# Side-chain replacements in a minibinder against Legionella CheX

The chosen site on the chemotaxis protein CheX from Legionella posed a mixed chemical problem. Its largely helical surface placed methionine, leucine, isoleucine and phenylalanine side chains, along with several glycines, close to acidic groups. A binder had to cover the nonpolar patches while accommodating the charges beside them.

Target sequence, possibly a single domain of the protein: MSIVNTPEIWLNAATDAMNDFVGMGLGEENAAVSIMEYSKIEDPKQLFSSYLILSCEDHQVEIGLHANTENMKRITQKMLALTPEEMVDKEQTSDALNEAINIISGGIKSRLNEHIYGGIMLGLPRFSHSIEAARNREFLLQYVTIGDLSMGISVQTLA

Starting 64-residue minibinder: SAIYRLKLRARMILKFAEKGAFADPYSLEEIREFLEKVDEENGGDEELEELKEAVIEYYFGNSQ

The two are predicted to dock like this:
């Protein structure tokens, strides 16, 4: 029986993958995970976003990772093994966030692949300087705090 | 740059590999694609070659 029509399963897998990314990928192995209920992004500050489409047989699910300027800088620094005092540029930022969404999406695949007929295929990361509006589809957004980092994770069915 | 992005990917691959992640985010297909891309793009960067060899060692071990 396919689970592809249960958006919460995708979001839960994404949250678990995000926890592994922060713990193992960013070196925060013992960080406490706190999941906020739905949070509305109302801050006029620009959010950086990276998106990736997961494809299985007749479905596509878009995963988004979203961070404000401060958190995106820290994620980039941690991925590049830079100190908090070191500067990052826009290219480093987009490279880091694109790899982060690839890691999170791969973690989703690792968790769900054996339960989905034909498995899951990852698309390519797509960076954006802002969060994109939902497209009249089921859209779930969850804001997660892991240690001192806060990031949004979104799941949107495209088909 | 392509070399920089490949180094970033390699370092992340090795972080999850060395920590024994239960749900490794990098599939074997992705590892093979990465290794092919390094062969295509690397024009002599010693660090990237060292990272490539470490990835091969972890995923393919004592393979010939």
């Amino acid at each position: 029986m396919s689970i592809v029509n249960t958006p919460e399963i995708w979001l839960n897998a994404a949250t678990d993958a995000m926890n592994d990314f922060v713990g193992m990928g960013l070196g925060e192995e013992n960080a406490a995970v706190s999941i906020m209920e739905y949070s509305k992004i109302e801050d006029p500050k620009q959010l950086f976003s990276s998106y990736l489409i997961l494809s299985c047989e007749d479905h596509q699910v878009e995963i988004g990772l979203h961070a404000n300027t401060e958190n995106m800088k820290r994620i980039t620094q941690k991925m590049l093994a830079l100190t908090p005092e070191e500067m990052v540029d826009k290219e480093q930022t987009s490279d880091a966030l694109n790899e982060a969404i690839n890691i999170i999406s791969g973690g989703i695949k690792s968790r769900l692949n054996e339960h989905i007929y034909g498995g899951i295929m990852l698309g390519l990361p797509r960076f954006s300087h802002s969060i994109e509006a939902a497209r009249n589809r089921e859209f779930l957004l969850q804001y997660v705090t892991i240690g001192d980092l806060s990031m949004g994770i979104s799941v949107q069915t495209l088909a | 740059s392509a070399i920089y992005r490949l180094k970033l990917r390699a370092r992340m691959i090795l972080k999850f590999a060395e920590k024994g992640a239960f749900a490794d985010p990098y599939s074997l297909e992705e590892i093979r694609e990465f290794l092919e891309k390094v062969d295509e793009e690397n024009g002599g960067d010693e660090e990237l070659e060292e990272l490539k060899e470490a990835v091969i060692e972890y995923y393919f071990g004592n393979s010939q």

All structures and outcomes were computed, and none came from measurement.

The binder's first helix ran across the site, and the following loop lay near target I103, G106, S110 and R111. A script chose the replacements. Each candidate was built from and compared with the parent sequence, meaning the best design at that point.

## L8->R + R9->K

Both positions were in the binder's first helix. L8 rested against target M79, L80, D95 and E99, and R9 formed a salt bridge with E99. Against the parent sequence, the variant lost heavily on predicted affinity and was dropped.

The model could not place it reliably. Lysine preserved the charge at position 9, so a charged arginine beside target M79 and L80 seemed the likelier cause, although the replacements were not separated.

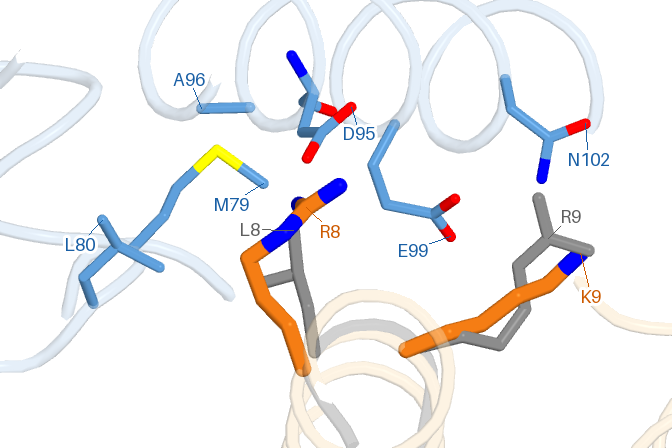
L8->R + R9->K laid onto the parent's pose near target M79, L80, D95 and E99, with old side chains gray, new ones orange and target residues blue. Here and below, any dashes link polar atoms that lie close in one sampled model; the text goes by what most predictions agree on, which may be fewer bonds.

## R11->T

Binder R11, in the first helix, had no consistent target contact. Per the model, R11->T probably did not alter affinity, and the parent sequence was retained. Threonine only grazed target M79, suggesting that the position was peripheral.

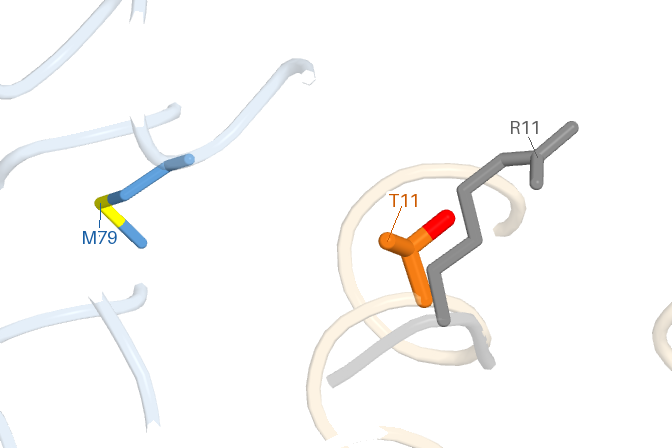
R11->T beside target M79.

## P25->F

In the binder's loop, P25 lay against target I103 and G106. With P25->F, predicted binding was down relative to the parent sequence, so proline stayed.

Phenylalanine reached target D20, M24, I103 and G107. Binder L8 gained target A96 and binder E30 hydrogen-bonded to N102, but binder F16 lost D20 and binder A23 lost R111. The larger ring may have displaced its neighbors, or the loop may have needed proline's rigidity.

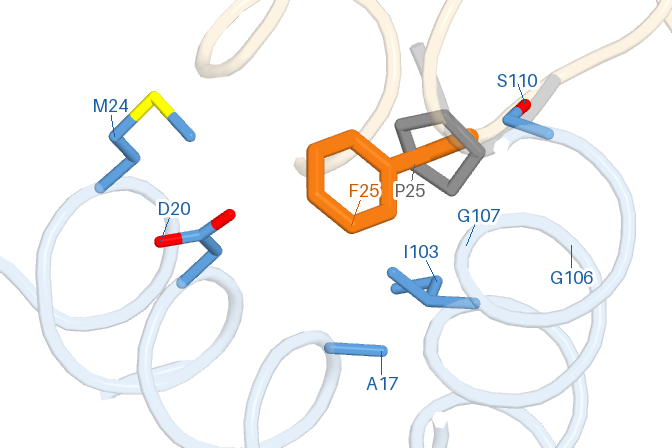
P25->F among target D20, M24, I103, G106 and G107.

## D24->F

Binder D24, also in the loop, hydrogen-bonded to target S110 through its backbone. Computed binding was essentially unaltered by D24->F, which was not adopted.

The backbone bond survived, presumably because it needed no particular side chain. Binder E30 gained a hydrogen bond to target N102, while binder P25 lost G106.

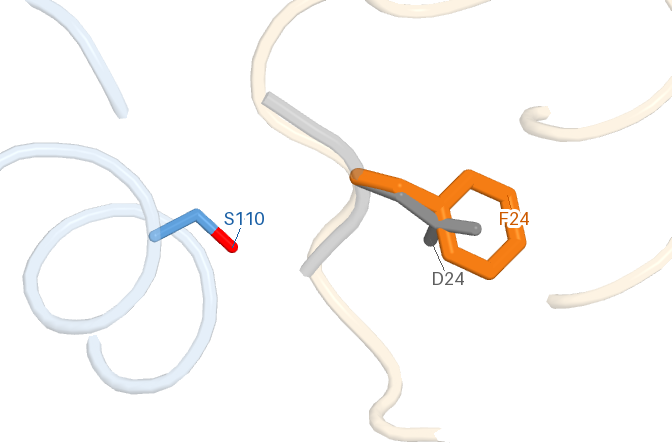
D24->F beside target S110.

## R5->W + D24->L

R5, early in the binder's first helix, lay against target D95, and binder D24 made the backbone bond to S110. The pair pushed predicted binding far downward and was discarded.

Both contacts persisted, but binder S1 lost its backbone hydrogen bond to target E91, and binder L8 lost D95. Since position 24 had tolerated phenylalanine, suspicion fell on tryptophan, which put a bulky neutral ring in place of a positive charge beside an acid.

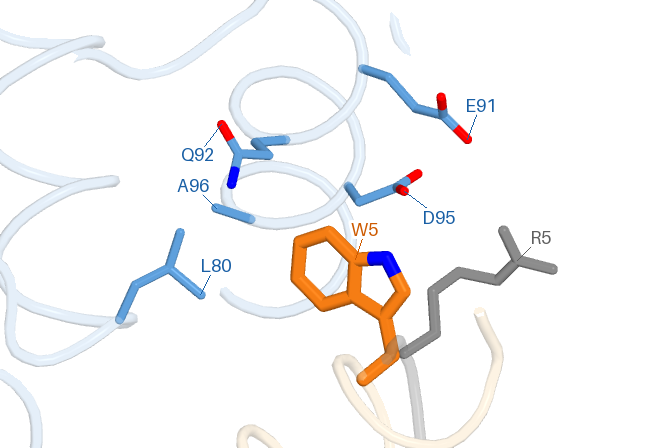
R5->W near target L80, E91, Q92 and D95.

## K19->R

At the end of the binder's first helix, K19 touched target M24 and formed a salt bridge with E29. The K19->R variant tied with the parent sequence on predicted affinity, and lysine remained.

Arginine kept both interactions and also lay against E29, while binder S1 lost its bond to target E91. Either positive side chain appeared adequate.

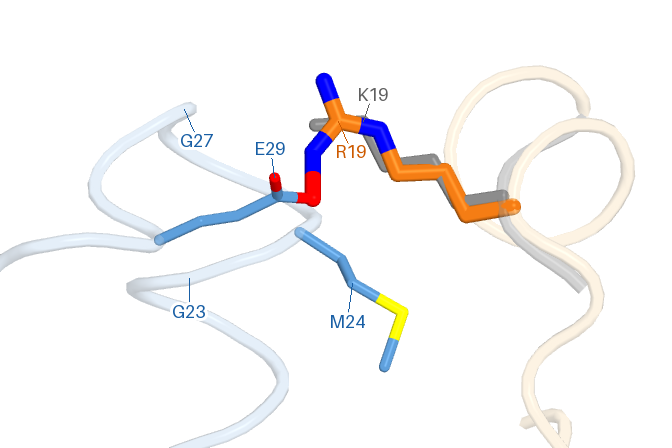
K19->R near target M24 and E29.

## R5->H + M12->R

Binder R5 touched target D95, and binder M12, in the middle of the first helix, sat among target F21, G25, M79 and I103. Per the model, the pair probably lowered affinity greatly, and it was set aside.

No dependable binding geometry emerged. Burying arginine in methionine's nonpolar surroundings was a plausible cause, but the weaker positive character of histidine beside D95 could also have contributed.

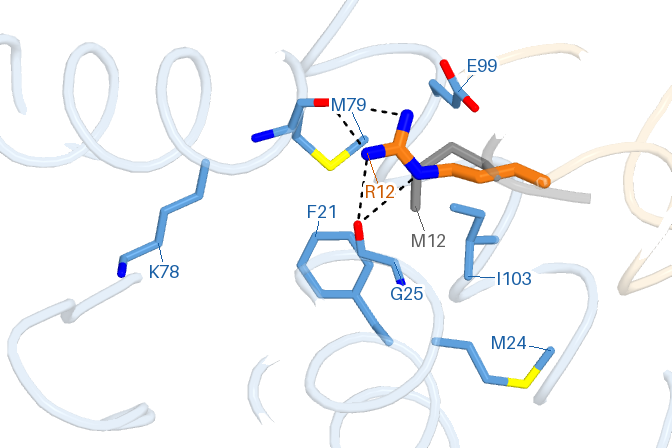
M12->R among target F21, G25, M79 and I103.

## R9->S + K19->M

Binder R9 and K19 formed salt bridges with target E99 and E29, respectively, and K19 also touched M24. With both replaced, predicted binding was sharply down, and the parent sequence stood.

The candidate's position on the target was uncertain. Neither new side chain could pair with a glutamate's charge, which may explain the loss, though their separate shares were unknown.

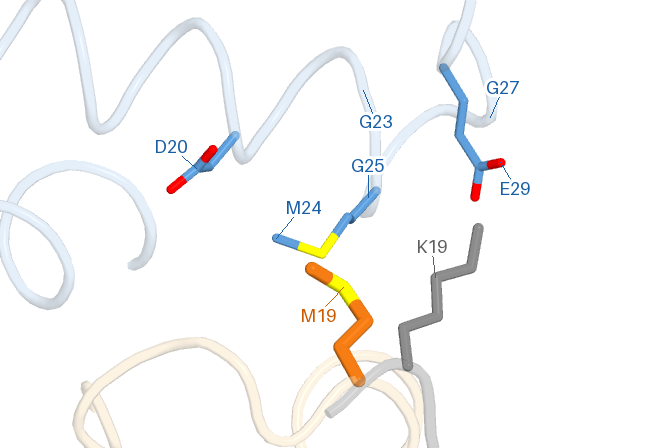
K19->M near target M24 and E29.

## L8->W + F16->R

Binder L8 contacted target M79, L80, D95 and E99. Farther along the helix, binder F16 covered target D20, F21, M24, G25 and I103. Computed binding was much weaker for this pair, which was rejected.

The model again found no trustworthy arrangement. Tryptophan may have been too large for the leucine's space, and arginine probably suited the mostly nonpolar patch under position 16 poorly.

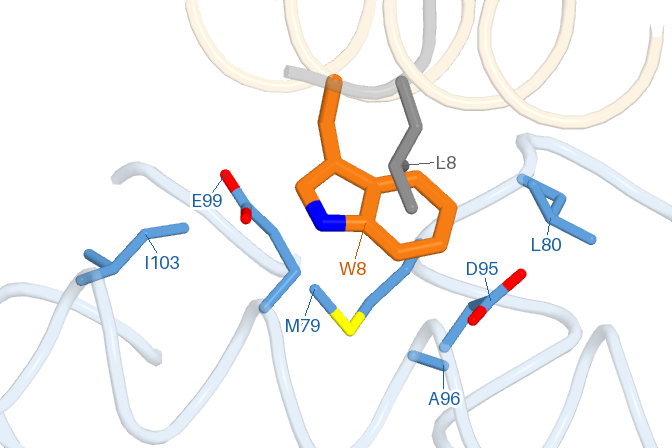
L8->W near target M79, L80, D95 and E99.

## R9->L + S27->K

Binder R9 was paired with target E99, whereas S27 in the binder's loop had no regular partner. These replacements drove predicted binding steeply downward and were not kept.

Leucine scarcely reached E99. K27 hydrogen-bonded to target S110 and binder R5 gained a salt bridge with D95, but binder S1 lost E91 and binder F16 lost F21. The new polar contacts apparently did not compensate for these losses and the missing E99 salt bridge.

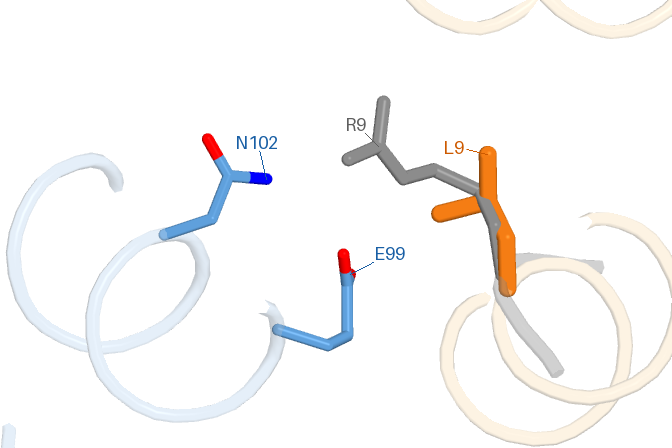
R9->L near target E99 and N102.

## Y4->F

Y4, near the start of the binder's first helix, leaned on target L80. The Y4->F variant won on predicted affinity and became the parent sequence.

Phenylalanine kept L80 and added target Q92 and D95. Binder L8 exchanged target D95 for A96, and binder F16 lost F21. The tyrosine hydroxyl had shown no hydrogen bond to the target, and removing it may have let the ring settle closer.

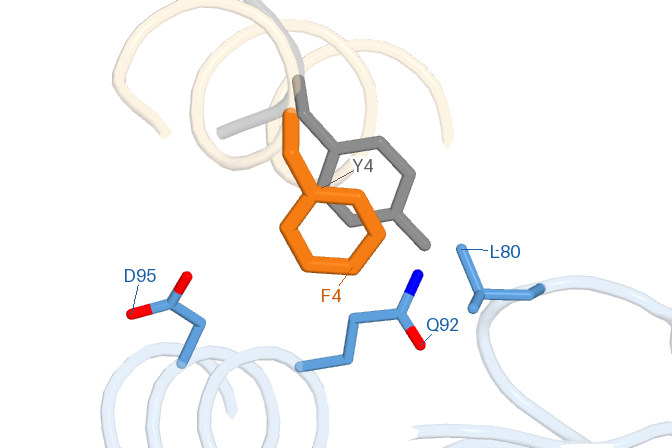
Y4->F beside target L80, Q92 and D95.

## F4->M + R9->T

Binder F4 now touched target L80, Q92 and D95, and binder R9 still bridged to E99. Per the model, the pair probably lowered affinity, so F4 and R9 stayed.

Methionine held no lasting contact, and binder L8 shifted from target A96 back to D95. Threonine touched and hydrogen-bonded to E99 but offered no charge. Loss of the ring, the salt bridge or both could account for the decline.

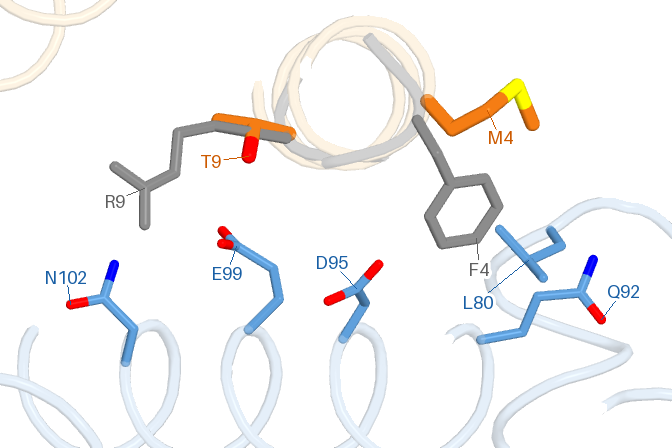
F4->M + R9->T near target L80, Q92, D95 and E99.

## F16->K + Y26->W

Binder F16 lay over target D20, M24, G25 and I103. In the binder's loop, Y26 hydrogen-bonded to target E99 and touched I103. Predicted binding was far down relative to the parent sequence, which was left unchanged.

The complex could not be modelled with confidence. Lysine brought a charge to a largely nonpolar patch, while tryptophan added bulk and removed the hydroxyl. Either might have disrupted the fit.

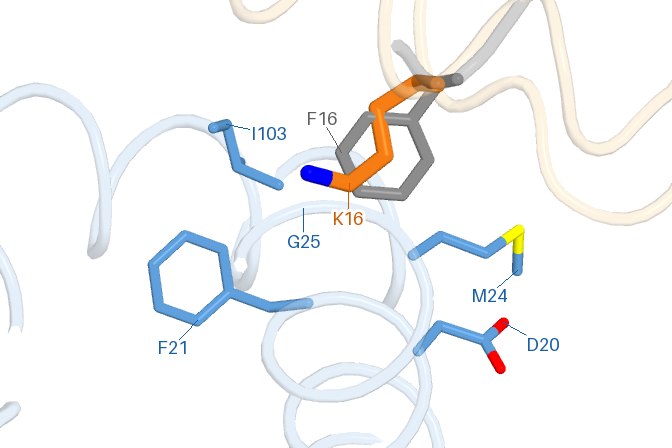
F16->K laid onto the parent's pose near target D20, F21, M24, G25 and I103.

## R11->T + A23->H

In this parent sequence, binder R11 brushed target M79, and A23 in the binder's loop touched target R111. Computed binding was tighter for the pair, and both replacements were carried forward.

H23 kept R111 and hydrogen-bonded to target S110, while binder D24 lost its backbone bond to that serine. Binder M12 regained target F21, and binder K15 gained hydrogen bonds to the backbone of target K78 and M79. T11 remained marginal. Because R11->T alone had been neutral in the earlier parent, histidine was the likelier contributor, although it was never tested alone.

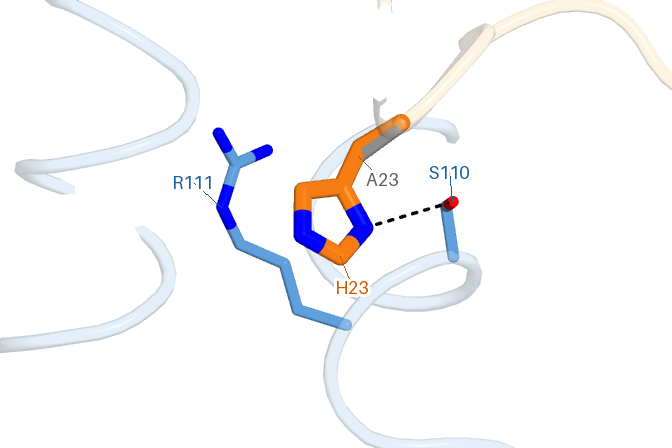
A23->H beside target S110 and R111.

## E41->Y

E41, in the binder's second helix, made no sustained target contact. E41->Y moved predicted binding essentially nowhere and was not retained. Tyrosine found no partner either, consistent with a position away from the interface.

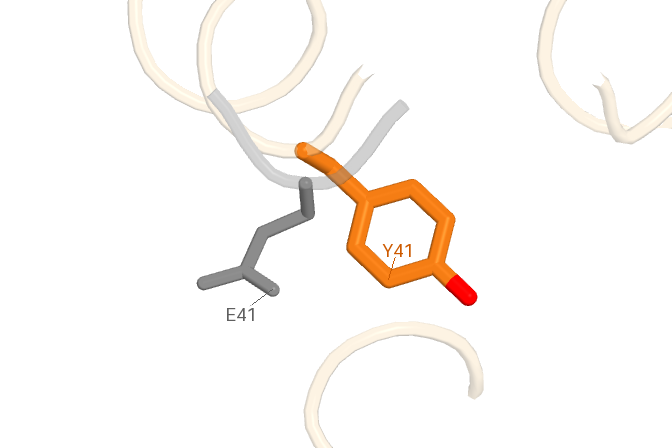
E41->Y, with no target residue close enough to be drawn.

## L8->R + A21->D

Binder L8 touched target M79, L80, A96 and E99, and A21 in the binder's loop touched target M24. The variant lost by a wide margin on predicted affinity and was dropped.

R8 retained only L80, and D21 left M24. Binder S1, F4 and K15 also lost target E91, D95 and K78, respectively. Both replacements put charges against nonpolar side chains, a probable mismatch that recalled the earlier candidate containing L8->R.

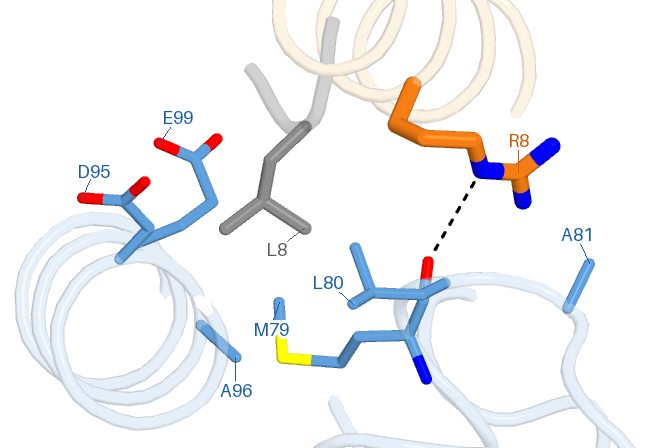
L8->R near target M79, L80, A96 and E99.

## Y26->N

Binder Y26 reached from the loop to touch target I103 and hydrogen-bond to E99. Per the model, Y26->N probably lowered affinity, and tyrosine was kept.

Asparagine held neither contact and was presumably too short. Binder D24 regained its backbone bond to target S110, and binder E30 formed a salt bridge with K109, but these gains appeared insufficient.

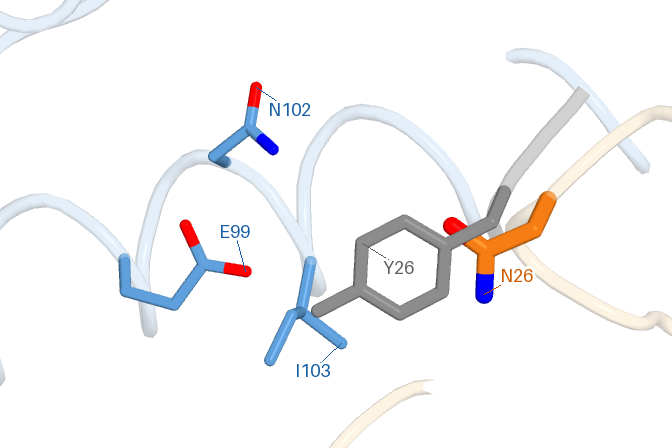
Y26->N near target E99, N102 and I103.

## Final design and requirements of the site

The best design carried Y4->F + R11->T + A23->H. Its interface was modelled with confidence, and it was predicted to bind better than the starting design.

Final sequence: SAIFRLKLRATMILKFAEKGAFHDPYSLEEIREFLEKVDEENGGDEELEELKEAVIEYYFGNSQ

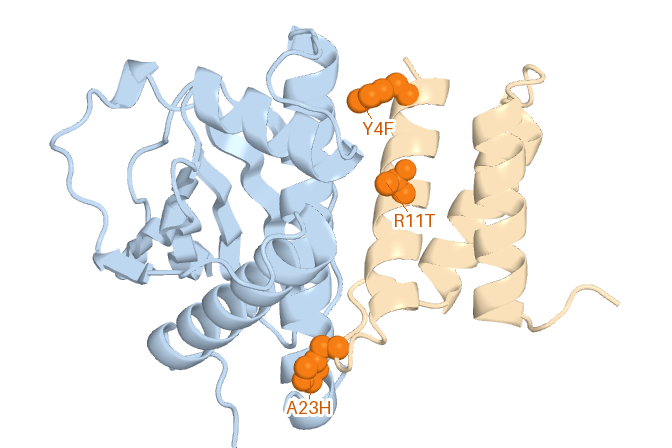
The whole final complex, with the target pale blue, the binder pale orange and side chains that differ from the start as orange spheres.

The predictions favored a nonpolar face on the binder's first helix: phenylalanine at position 4 against target L80, and L8, M12 and F16 over the patch that includes target F21, M24, M79 and I103. Positive side chains complemented this face, with binder R5, R9 and K19 pairing with target D95, E99 and E29. Arginine served equally at position 19. In the loop, the predictions favored proline at 25, tyrosine at 26 to span target E99 and I103, and probably histidine at 23 beside target S110. Binder positions 11, 24 and 41 tolerated the single replacements tested.

The predictions disfavored charges at binder positions 8, 12, 16 and 21, tryptophan at 5, 8 or 26, and removal of the salt bridges, although all of that evidence came from paired replacements. Single replacements argued more directly against a large ring at position 25 and a short polar side chain at position 26.